Reworking an antibody Fv against an HxlR-family transcriptional regulator

This site poses a problem of mixed chemistry. The target, an HxlR-family transcriptional regulator from Euryarchaeota, offers a surface where acidic and basic side chains sit close together, with small greasy patches between them. A binder has to match charge with opposite charge, fill the apolar patches, and avoid placing like charges side by side. The binder is an antibody Fv, with a heavy chain (HC) and a light chain (LC). Structures and binding changes alike are computed, reflecting how a structure prediction model rates each variant's interface; nothing here is measured.

Target sequence: MKNHCKDACLCPITGIIDVVAKKWSVCIVSLLGSYECMRFNEIKRELTGISPKSLSDRLRELHREGLIHKKVYAEVPLRVEYSLTEDGRCLFEALKPLMEWVTERRSTT
Starting binder, heavy then light chain: VH: EVQLQQSGAELVKPGASVKLSCKASGYTFTNHNMHWVKQRPGRGLEWIGRILIVLNMEKYNEKFKSKATLTVDKPSSTAYMQLSSLTSEDSAVYYCARFNFYPDYALDYWGQGTTLTVSS VL: QAVVTQESALTTSPGETVTLTCRSSTGAVTDDDDANWVQEKPDHLFTGLIGGTSNRIPGVPARFSGSLIGNKAALTITGAQTEDEAIYFCALEDDKGLVFGGGTKLTVL

Folding the sequences together gives this model.
């Protein structure tokens, strides 16, 4: 039994965690994981209370970290769609237990 | 095969509350939204609201904000709508309808409807 | 919130092409409104036809198509059949939610 404590002792405090830990980032990843593909205005309408600036900032951050695709179609008006990358889908799957736990805490009434 | 099975007809008194159900089958429940729609004769269709199941977030038509409460039970794949302080204006047929984003962006499957009659 | 307007009734004949329209009180209908077309047949049988302006739902006959025409959403039935006699609702989505039109009663004689 070697390296067990070594693997369990680190907590990442910077980097991708700074992006993933934001409220709207988790929501966006969960939407795209469940619904596969969405446009900007669709995400905004579904996430009641998000501002256009916050949504734009979160999408840009997630794209920069390689967690989402931004697909641009040459149409009038320009059509832009968002979806998870393979990395983004791995993150989505990793978030499921947390989302289940959160849901259980809220729904007891 | 996708199915939305709604609960049976309800006959209730004014002032009471009722909870209508919509059981989904044939797909992954959390991968879609559930919408609720009211139909009265001569009044067409009114959108009541939807629940974003993956995040458990509701959005309501302002007209129904104090009337309807949307919930889900994920383990049973069942959506619920509670209607409170019932009046004769609430007598209608109520539908659940699934919304799919990609690729259709559509209300693709509808329940059979639940008839609610509010009579004194 | 927007008012969505449809023709109250239209009459066509088998084999004819008919176009139903869907207008918004707030301006031109665009792809961002996610126009939906839904068919109601007797005994409250609702079936989705078109979403996202032009996306035919799997299993819907190819004679049904959706488009934008003259600032309106449009449902075109190319080669109408007697079983297409039904009520057709459109729905548009904005920041406040989904708004249904009044429905078009299509008669096929």
């Amino acid at each position: 039994m070697k390296n067990h404590c070594k693997d369990a002792c680190l907590c990442p405090i910077t980097g991708i965690i700074d992006v993933v830990a934001k409220k709207w980032s988790v929501c966006i990843v969960s939407l795209l994981g469940s619904y596969e593909c969405m446009r900007f205005n669709e995400i905004k309408r579904e996430l009641t209370g998000i501002s256009p600036k916050s949504l734009s900032d979160r999408l840009r951050e997630l794209h920069r970290e390689g967690l989402i695709h931004k697909k641009v179609y040459a149409e009038v008006p320009l059509r832009v769609e968002y979806s998870l990358t393979e990395d983004g889908r791995c993150l989505f799957e990793a978030l499921k237990p947390l989302m289940e736990w959160v849901t259980e805490r809220r729904s007891t009434t | 095969e996708v199915q939305l099975q709604q609960s049976g007809a309800e006959l209730v008194k004014p002032g009471a509350s009722v909870k209508l159900s919509c059981k989904a089958s044939g797909y992954t429940f959390t991968n879609h939204n559930m919408h609720w729609v009211k139909q009265r004769p001569g009044r067409g269709l009114e959108w009541i609201g939807r629940i974003l199941i993956v995040l458990n977030m509701e959005k309501y038509n302002e007209k129904f904000k104090s009337k309807a409460t949307l919930t889900v039970d994920k383990p049973s794949s069942t959506a619920y709508m509670q209607l409170s302080s019932l009046t004769s204006e609430d007598s209608a047929v109520y539908y659940c309808a699934r919304f799919n984003f990609y690729p259709d962006y559509a209300l693709d499957y509808w329940g059979q409807g639940t008839t609610l009659t509010v009579s004194s | 919130q927007a008012v969505v307007t449809q023709e109250s009734a239209l009459t066509t004949s088998p084999g004819e092409t008919v176009t139903l329209t869907c207008r918004s009180s707030t301006g031109a209908v665009t792809d961002d409104d996610d126009a939906n077309w839904v068919q109601e047949k007797p005994d409250h049988l609702f079936t989705g036809l078109i979403g996202g302006t032009s996306n035919r739902i799997p299993g819907v006959p190819a004679r049904f198509s959706g488009s934008l025409i003259g600032n309106k959403a449009a449902l075109t039935i190319t080669g109408a059949q007697t079983e297409d006699e039904a009520i057709y609702f459109c729905a548009l989505e904005d920041d406040k939610g989904l708004v249904f039109g009044g429905g078009t009663k299509l008669t096929v004689l």

Residues are numbered sequentially along each chain. In the starting model, HC Arg50 forms a salt bridge with target Glu46, and HC Asn33 hydrogen-bonds to target Tyr35 and Glu46. HC Leu52, Val54 and Leu55, all in CDR-H2, cover an apolar strip that includes target Cys27 and Leu31. HC Phe101 and Tyr102, in CDR-H3, lie against target Tyr35, Glu36, Cys37 and Met38. On the light chain, Asp34 pairs with target Arg39 and Arg45, while Glu93 rests on target Arg45 but sits close to the acidic Glu46. This starting binder is the first reference, and each design below is compared with the reference of the moment.

The first design carries three replacements: HC Leu55Ile in CDR-H2, HC Phe101His in CDR-H3 and LC Glu93Phe in CDR-L3. Introducing them into the binder is predicted to increase its affinity for the target. Ile55 keeps the old contacts with target Cys27 and Leu31 and adds Met99. His101 gives up Met38 but stays against Tyr35 and gains a hydrogen bond to Glu46. Phe93 still covers Arg45, and the acid that sat near Glu46 is gone. Relief of that like-charge contact may help, but the three changes arrive together and none can be credited alone. All three carry forward into the new reference.

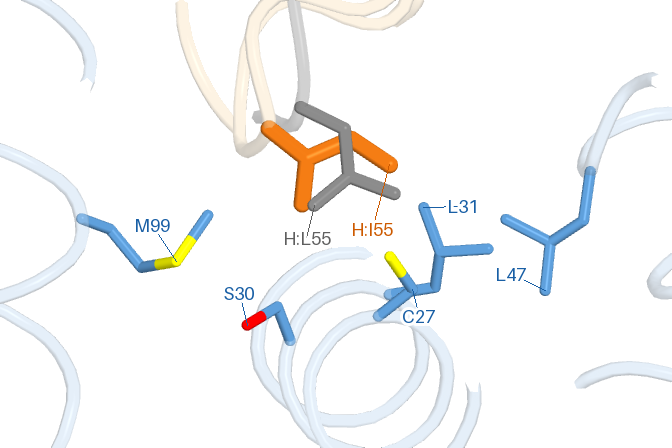
HC Leu55Ile, with the old side chain in gray, the new one in orange and target residues, among them Cys27, Leu31 and Met99, in blue. Each close-up shows one of several predicted models, with close polar atoms joined by dashes; the discussion ignores those that don't recur across predictions.

The next design has one replacement, HC Tyr102Leu in CDR-H3. Note re Tyr102Leu: it is predicted to weaken affinity for the target greatly. In the reference, Tyr102 lies against target Cys37. With leucine there, the model finds no placement it trusts, so there are no new contacts to read. Leucine is apolar but has no aromatic ring, and the loss of that broad, flat surface is a plausible reason. The reference is unchanged.

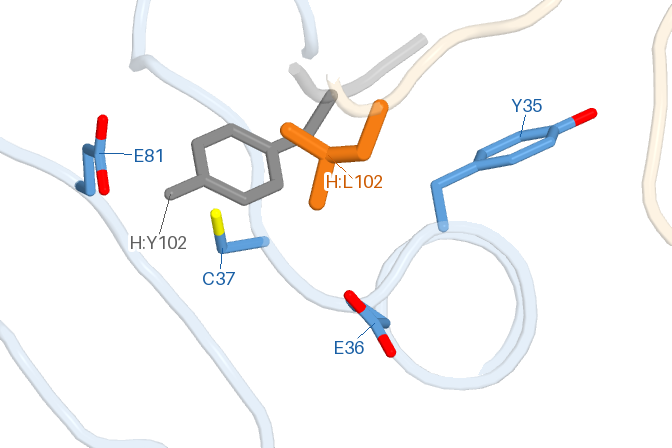
HC Tyr102Leu, shown with target Tyr35, Glu36 and Cys37.

Two replacements come next, HC His32Phe in CDR-H1 and HC Tyr102Arg in CDR-H3. Upon His32Phe and Tyr102Arg, the complex with the target is expected to form far less readily. His32 makes only slight contact with target Tyr35 in the reference, whereas Tyr102 rests on Cys37. Neither new side chain is placed with confidence. Arginine also lacks the aromatic ring, which may matter here, though the pair was not separated and His32Phe could share the blame. Neither change is kept.

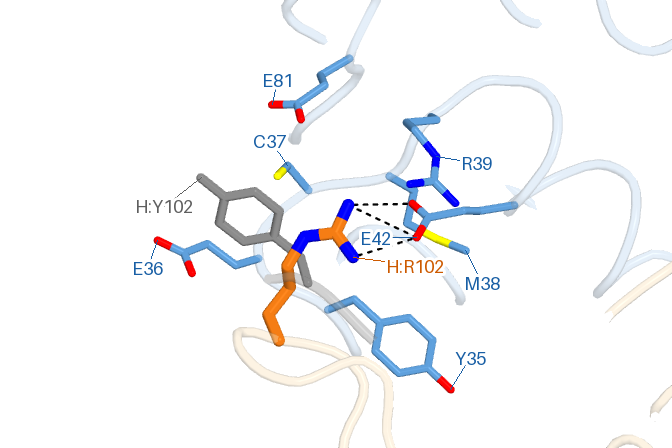
HC Tyr102Arg, shown with target Glu36, Cys37 and nearby residues.

Another design combines HC Asn33Glu, HC Glu58Asp and HC Tyr102Leu. Binding strength for this variant is predicted to be lower than for the reference. Glu33 keeps the hydrogen bond to target Tyr35, but in place of the one to Glu46 it now sets an acid near an acid. Asp58 holds the salt bridge that Glu58 makes with target Arg106, and Leu102 moves from Cys37 to Glu36. The whole pose shifts: HC Arg50 loses its hydrogen bond to the backbone of Glu46, and HC Ile55 leaves Cys27 for Ser30. Repulsion between Glu33 and Glu46 probably contributes, but its share cannot be isolated. The reference stands.

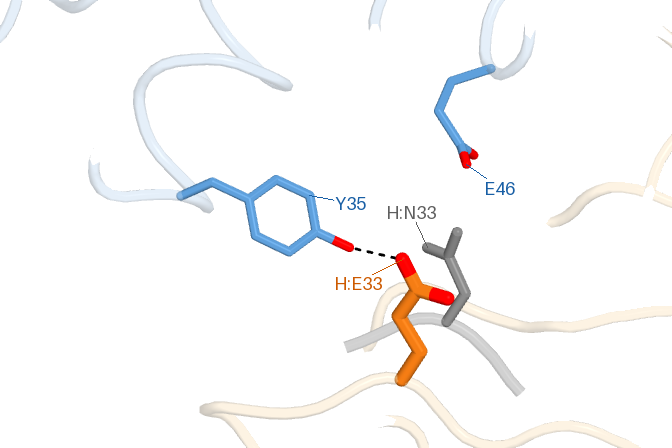
HC Asn33Glu, shown with target Tyr35 and Glu46.

The following design pairs HC Asn33Ile in CDR-H1 with LC Asp32Ala in CDR-L1. The two together likely make the binder, relative to the reference, a much looser one, according to the prediction. Asn33 had hydrogen bonds to target Tyr35 and Glu46; LC Asp32 had one to Asn41, plus a backbone hydrogen bond to Arg45. No trustworthy pose emerges for either new residue. Isoleucine and alanine have side chains that cannot hydrogen-bond, so lost polar partners are a likely factor, with the split between the two positions unknown. Both are dropped.

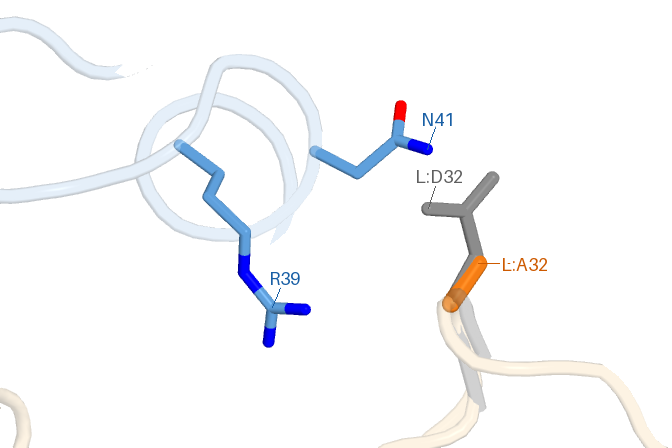
LC Asp32Ala, shown with target Arg39 and Asn41.

A single light-chain replacement follows, LC Phe93Leu in CDR-L3. Introducing Phe93Leu into the binder is predicted to leave its affinity for the target about unchanged. Both side chains lie against target Arg45, the only contact listed for either. It seems that an apolar side chain is enough to hold this contact, and that an aromatic ring adds little by itself. With no gain predicted, the reference keeps Phe93.

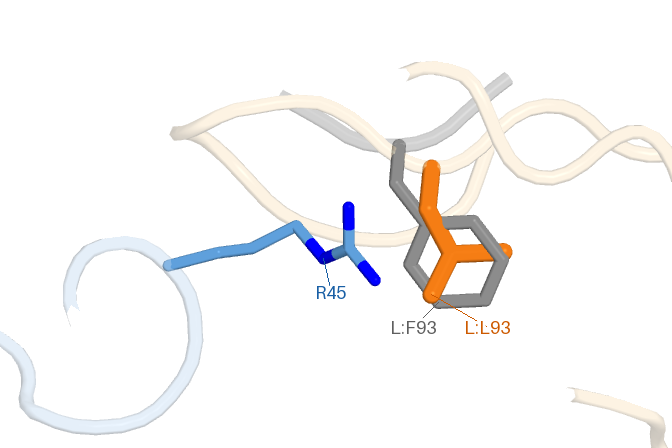
LC Phe93Leu, shown with target Arg45.

HC position 102 is changed again, this time alone and to a polar residue: HC Tyr102Asn. Note re Tyr102Asn: it is predicted to weaken affinity for the target. The contact with target Cys37 disappears, and Asn102 forms a hydrogen bond to Glu36 instead. One new polar contact apparently does not repay the loss of a large aromatic surface. Tyr102 remains in the reference.

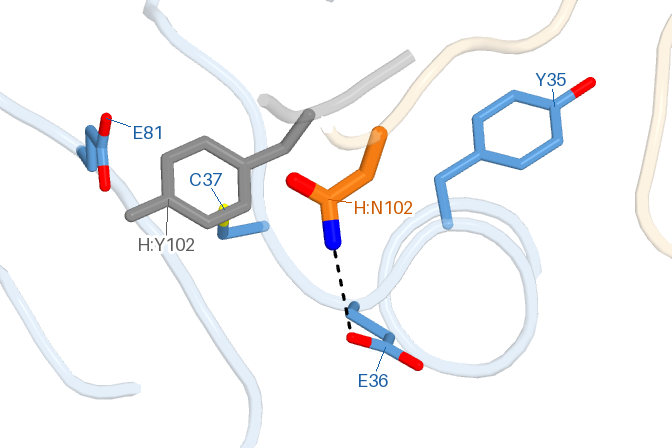
HC Tyr102Asn, shown with target Tyr35, Glu36 and Cys37.

The next design replaces another CDR-H3 tyrosine, HC Tyr105His. Upon Tyr105His, the complex with the target is expected to form more readily. Tyr105 rests against target Glu42 without a hydrogen bond; His105 makes one to the same residue. Histidine is polar and can carry positive charge, so it plausibly suits an acidic neighbor better. This was the only change, so the predicted gain belongs to it, and His105 joins the reference.

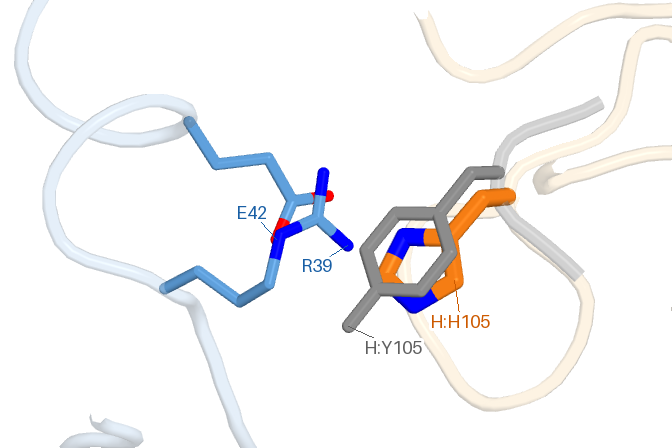
HC Tyr105His, shown with target Arg39 and Glu42.

Attention returns to CDR-H2 with HC Ile55Met. Binding strength for the Ile55Met variant is predicted to be lower than for the reference. On paper the contacts grow: Met55 touches target Cys27, Leu31 and Met99 as Ile55 did, and adds Ser30 and Leu47. LC Asp95 also gains a salt bridge with target Lys44. In exchange, HC Met57 loses its hold on Leu47. The list of contacts does not explain the decline, although methionine's longer, more flexible chain may be costlier to settle. Ile55 stays.

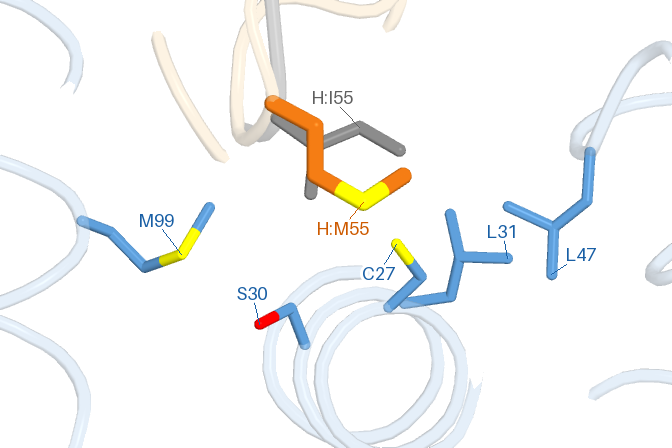
HC Ile55Met, shown with target Cys27, Leu31, Leu47 and Met99.

Two more CDR-H2 replacements are made together, HC Leu52Arg and HC Val54Leu. Together they likely make the binder, relative to the reference, a much looser one, as the model predicts it. Leu52 lies against target Glu46, and Val54 against Ser30 and Ser34. Neither new side chain receives a reliable pose. Arginine's charge should in principle suit Glu46, so charge alone does not account for the result. Both new side chains are larger than the old ones, and crowding is possible, but the pair cannot be untangled. The reference is unchanged.

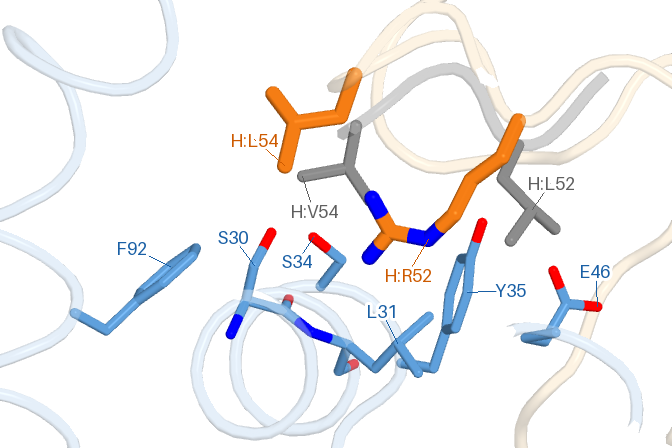
HC Leu52Arg and HC Val54Leu, shown with target Ser30, Ser34, Glu46 and Phe92.

The next design makes three heavy-chain replacements: Asn31Thr and Asn33Phe in CDR-H1, and Tyr102Phe in CDR-H3. Introducing them into the binder is predicted to decrease its affinity for the target sharply. Asn31 has only a light touch on target Ser34 and Tyr35, Asn33 hydrogen-bonds to Tyr35 and Glu46, and Tyr102 rests on Glu36 and Cys37. None of the three new residues is placed with confidence. Phenylalanine at 33 is bulky and cannot replace the hydrogen bonds, which may be part of the cause. Tyr102Phe keeps the ring, so its own effect stays unknown. None is carried forward.

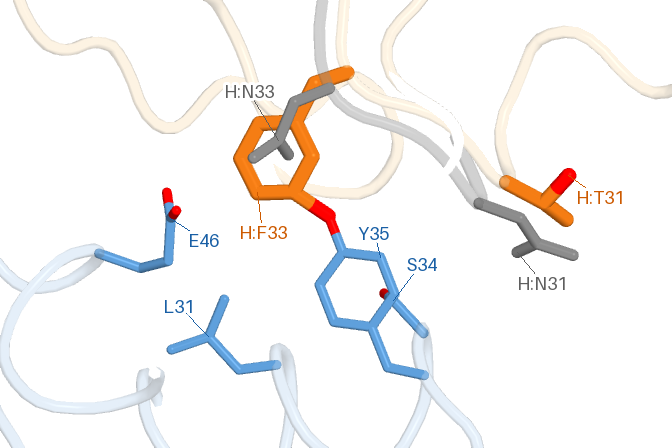
HC Asn33Phe and HC Asn31Thr, shown with target Ser34, Tyr35 and Glu46.

Another triple follows: HC His101Asn, LC Asp34Glu and LC Phe93Glu. Note re this combination: it is predicted to weaken affinity for the target severely. In the reference, His101 touches target Tyr35 and hydrogen-bonds to Glu46, LC Asp34 forms salt bridges with Arg39 and Arg45, and LC Phe93 covers Arg45. All three replacements lack a credible pose. Phe93Glu restores the starting residue and so may bring an acid back toward Glu46, while Asp34Glu keeps the charge but lengthens the side chain. Which change does the harm cannot be told. The reference holds.

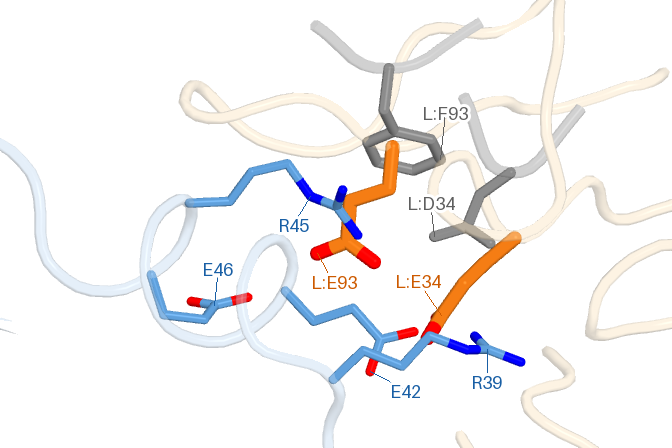
LC Asp34Glu and LC Phe93Glu, shown with target Arg39, Glu42, Arg45 and Glu46.

A single CDR-H2 replacement comes next, HC Lys59Leu. Upon Lys59Leu, the complex with the target is expected to form more readily. The lysine side chain hydrogen-bonds to the backbone of target Arg45. Leucine gives that up and lies against Thr48 instead, while HC Asn31 gains contact with Ser34. Removing a positive charge from the neighborhood of Arg45 may outweigh the lost hydrogen bond. The change stands alone, so the predicted gain is its own, and Leu59 enters the reference.

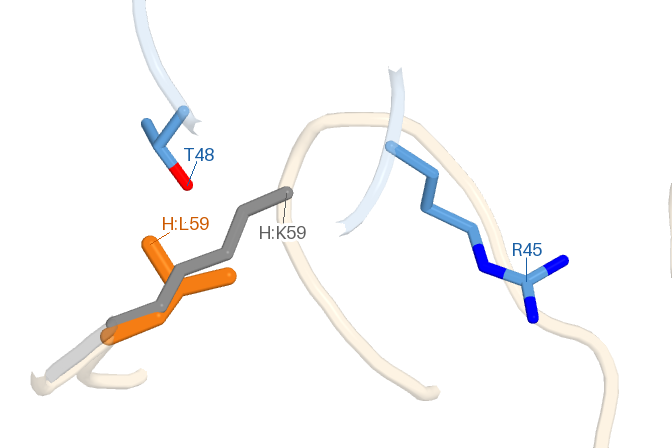
HC Lys59Leu, shown with target Arg45 and Thr48.

The next design joins HC Asn33Ala in CDR-H1 with LC Phe93Tyr in CDR-L3. Binding strength for this variant is predicted to be higher than for the reference. Ala33 loses the hydrogen bonds to target Tyr35 and Glu46 and keeps only a faint touch on Tyr35. Tyr93 still covers Arg45, and it adds both contact and a hydrogen bond to Glu46. Elsewhere, HC Val54 reaches Phe92 and HC His101 packs against Glu46, while LC Asp32 loses its backbone hydrogen bond to Arg45. Tyrosine's polar hydroxyl plausibly offsets what Asn33 gave up, but the two changes were not tested apart. Both carry forward.

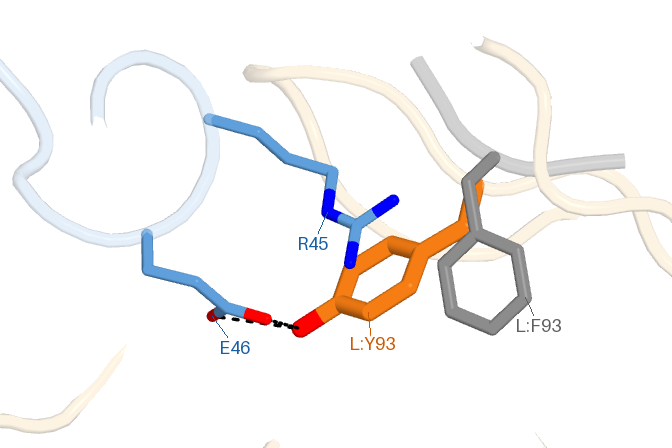
LC Phe93Tyr, shown with target Arg45 and Glu46.

HC Glu58Asp now appears by itself in CDR-H2. The replacement likely makes the binder, relative to the reference, neither tighter nor looser, by the model's estimate. Glu58 forms a salt bridge with target Arg106; the shorter Asp58 shows no steady contact with the target. Since the predicted strength hardly moves, this salt bridge seems to contribute little. Glu58 is retained.

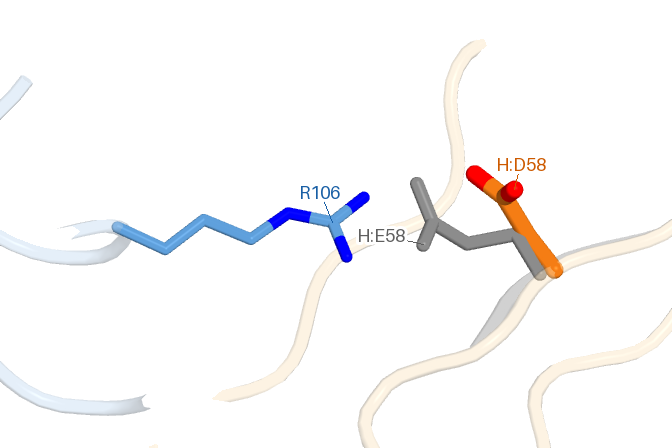
HC Glu58Asp, shown with target Arg106.

One further CDR-H2 design carries HC Val54Glu. Introducing Val54Glu into the binder is predicted to decrease its affinity for the target severely. Val54 touches target Ser30, Ser34 and Phe92; Glu54 keeps only Phe92, and HC Ile55 loses Cys27. A charged side chain probably fits poorly where a small apolar one had nestled. This is the only change, so the predicted loss can be assigned to it, and Val54 stays.

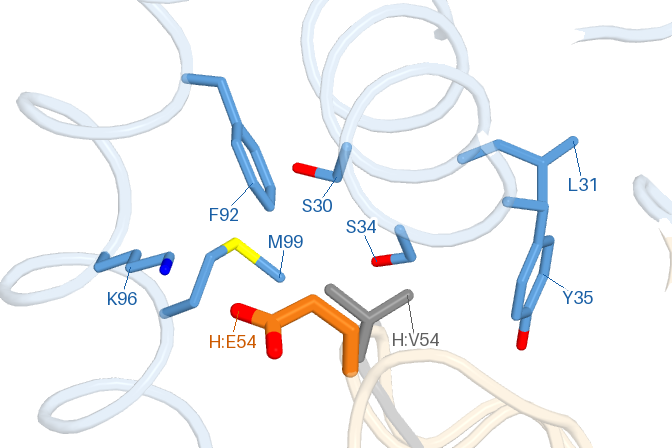
HC Val54Glu, shown with target Ser30, Ser34 and Phe92.

The best design is therefore the one that brought in HC Asn33Ala and LC Phe93Tyr. Relative to the starting binder it carries HC Asn33Ala, Leu55Ile, Lys59Leu, Phe101His and Tyr105His, and LC Glu93Tyr. Its predicted binding is far stronger than the start's, and its interface is modelled with confidence.

Final binder, heavy then light chain: VH: EVQLQQSGAELVKPGASVKLSCKASGYTFTNHAMHWVKQRPGRGLEWIGRILIVINMELYNEKFKSKATLTVDKPSSTAYMQLSSLTSEDSAVYYCARFNHYPDHALDYWGQGTTLTVSS VL: QAVVTQESALTTSPGETVTLTCRSSTGAVTDDDDANWVQEKPDHLFTGLIGGTSNRIPGVPARFSGSLIGNKAALTITGAQTEDEAIYFCALYDDKGLVFGGGTKLTVL

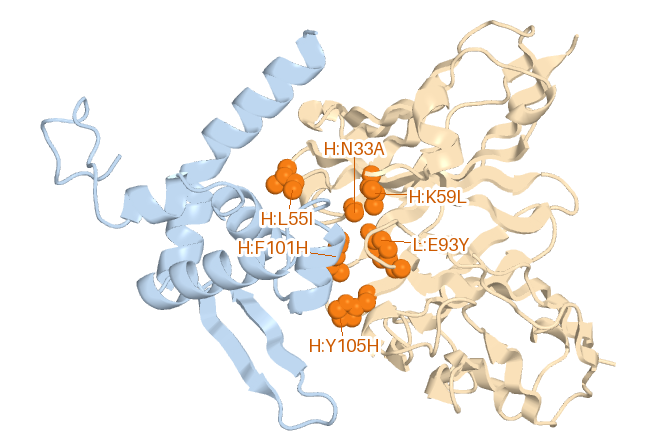
The whole final complex, with the target in pale blue, the binder in pale orange and the side chains that differ from the start as orange spheres.

For this target, the predictions favor a binder that treats each part of the site on its own terms. HC position 102 appears to want tyrosine: leucine and asparagine each lose predicted strength alone, and arginine and phenylalanine were seen only in losing combinations. HC position 54 favors a small apolar side chain such as valine, and glutamate is best avoided. At HC 55, isoleucine is preferred over methionine. Leucine is favored over lysine at HC 59, near target Arg45.

Target Glu42 and Glu46 call for partners that can hydrogen-bond or carry positive charge, not for more acid. Histidine at HC 105 has clear support in the predictions; histidine at HC 101 and tyrosine at LC 93 look suitable but gained ground only alongside other changes. At LC 93, phenylalanine and leucine are about equal. At HC 33, alanine appears in a favored pair, while glutamate, isoleucine and phenylalanine appear only in losing combinations, which hints at a preference for a small residue. LC Asp32 and Asp34 face target Arg39, and keeping them is the cautious choice, since their replacements were never tested alone. The salt bridge from HC 58 to target Arg106 looks dispensable. A longer contact list is no guarantee of stronger predicted binding, as methionine at HC 55 shows.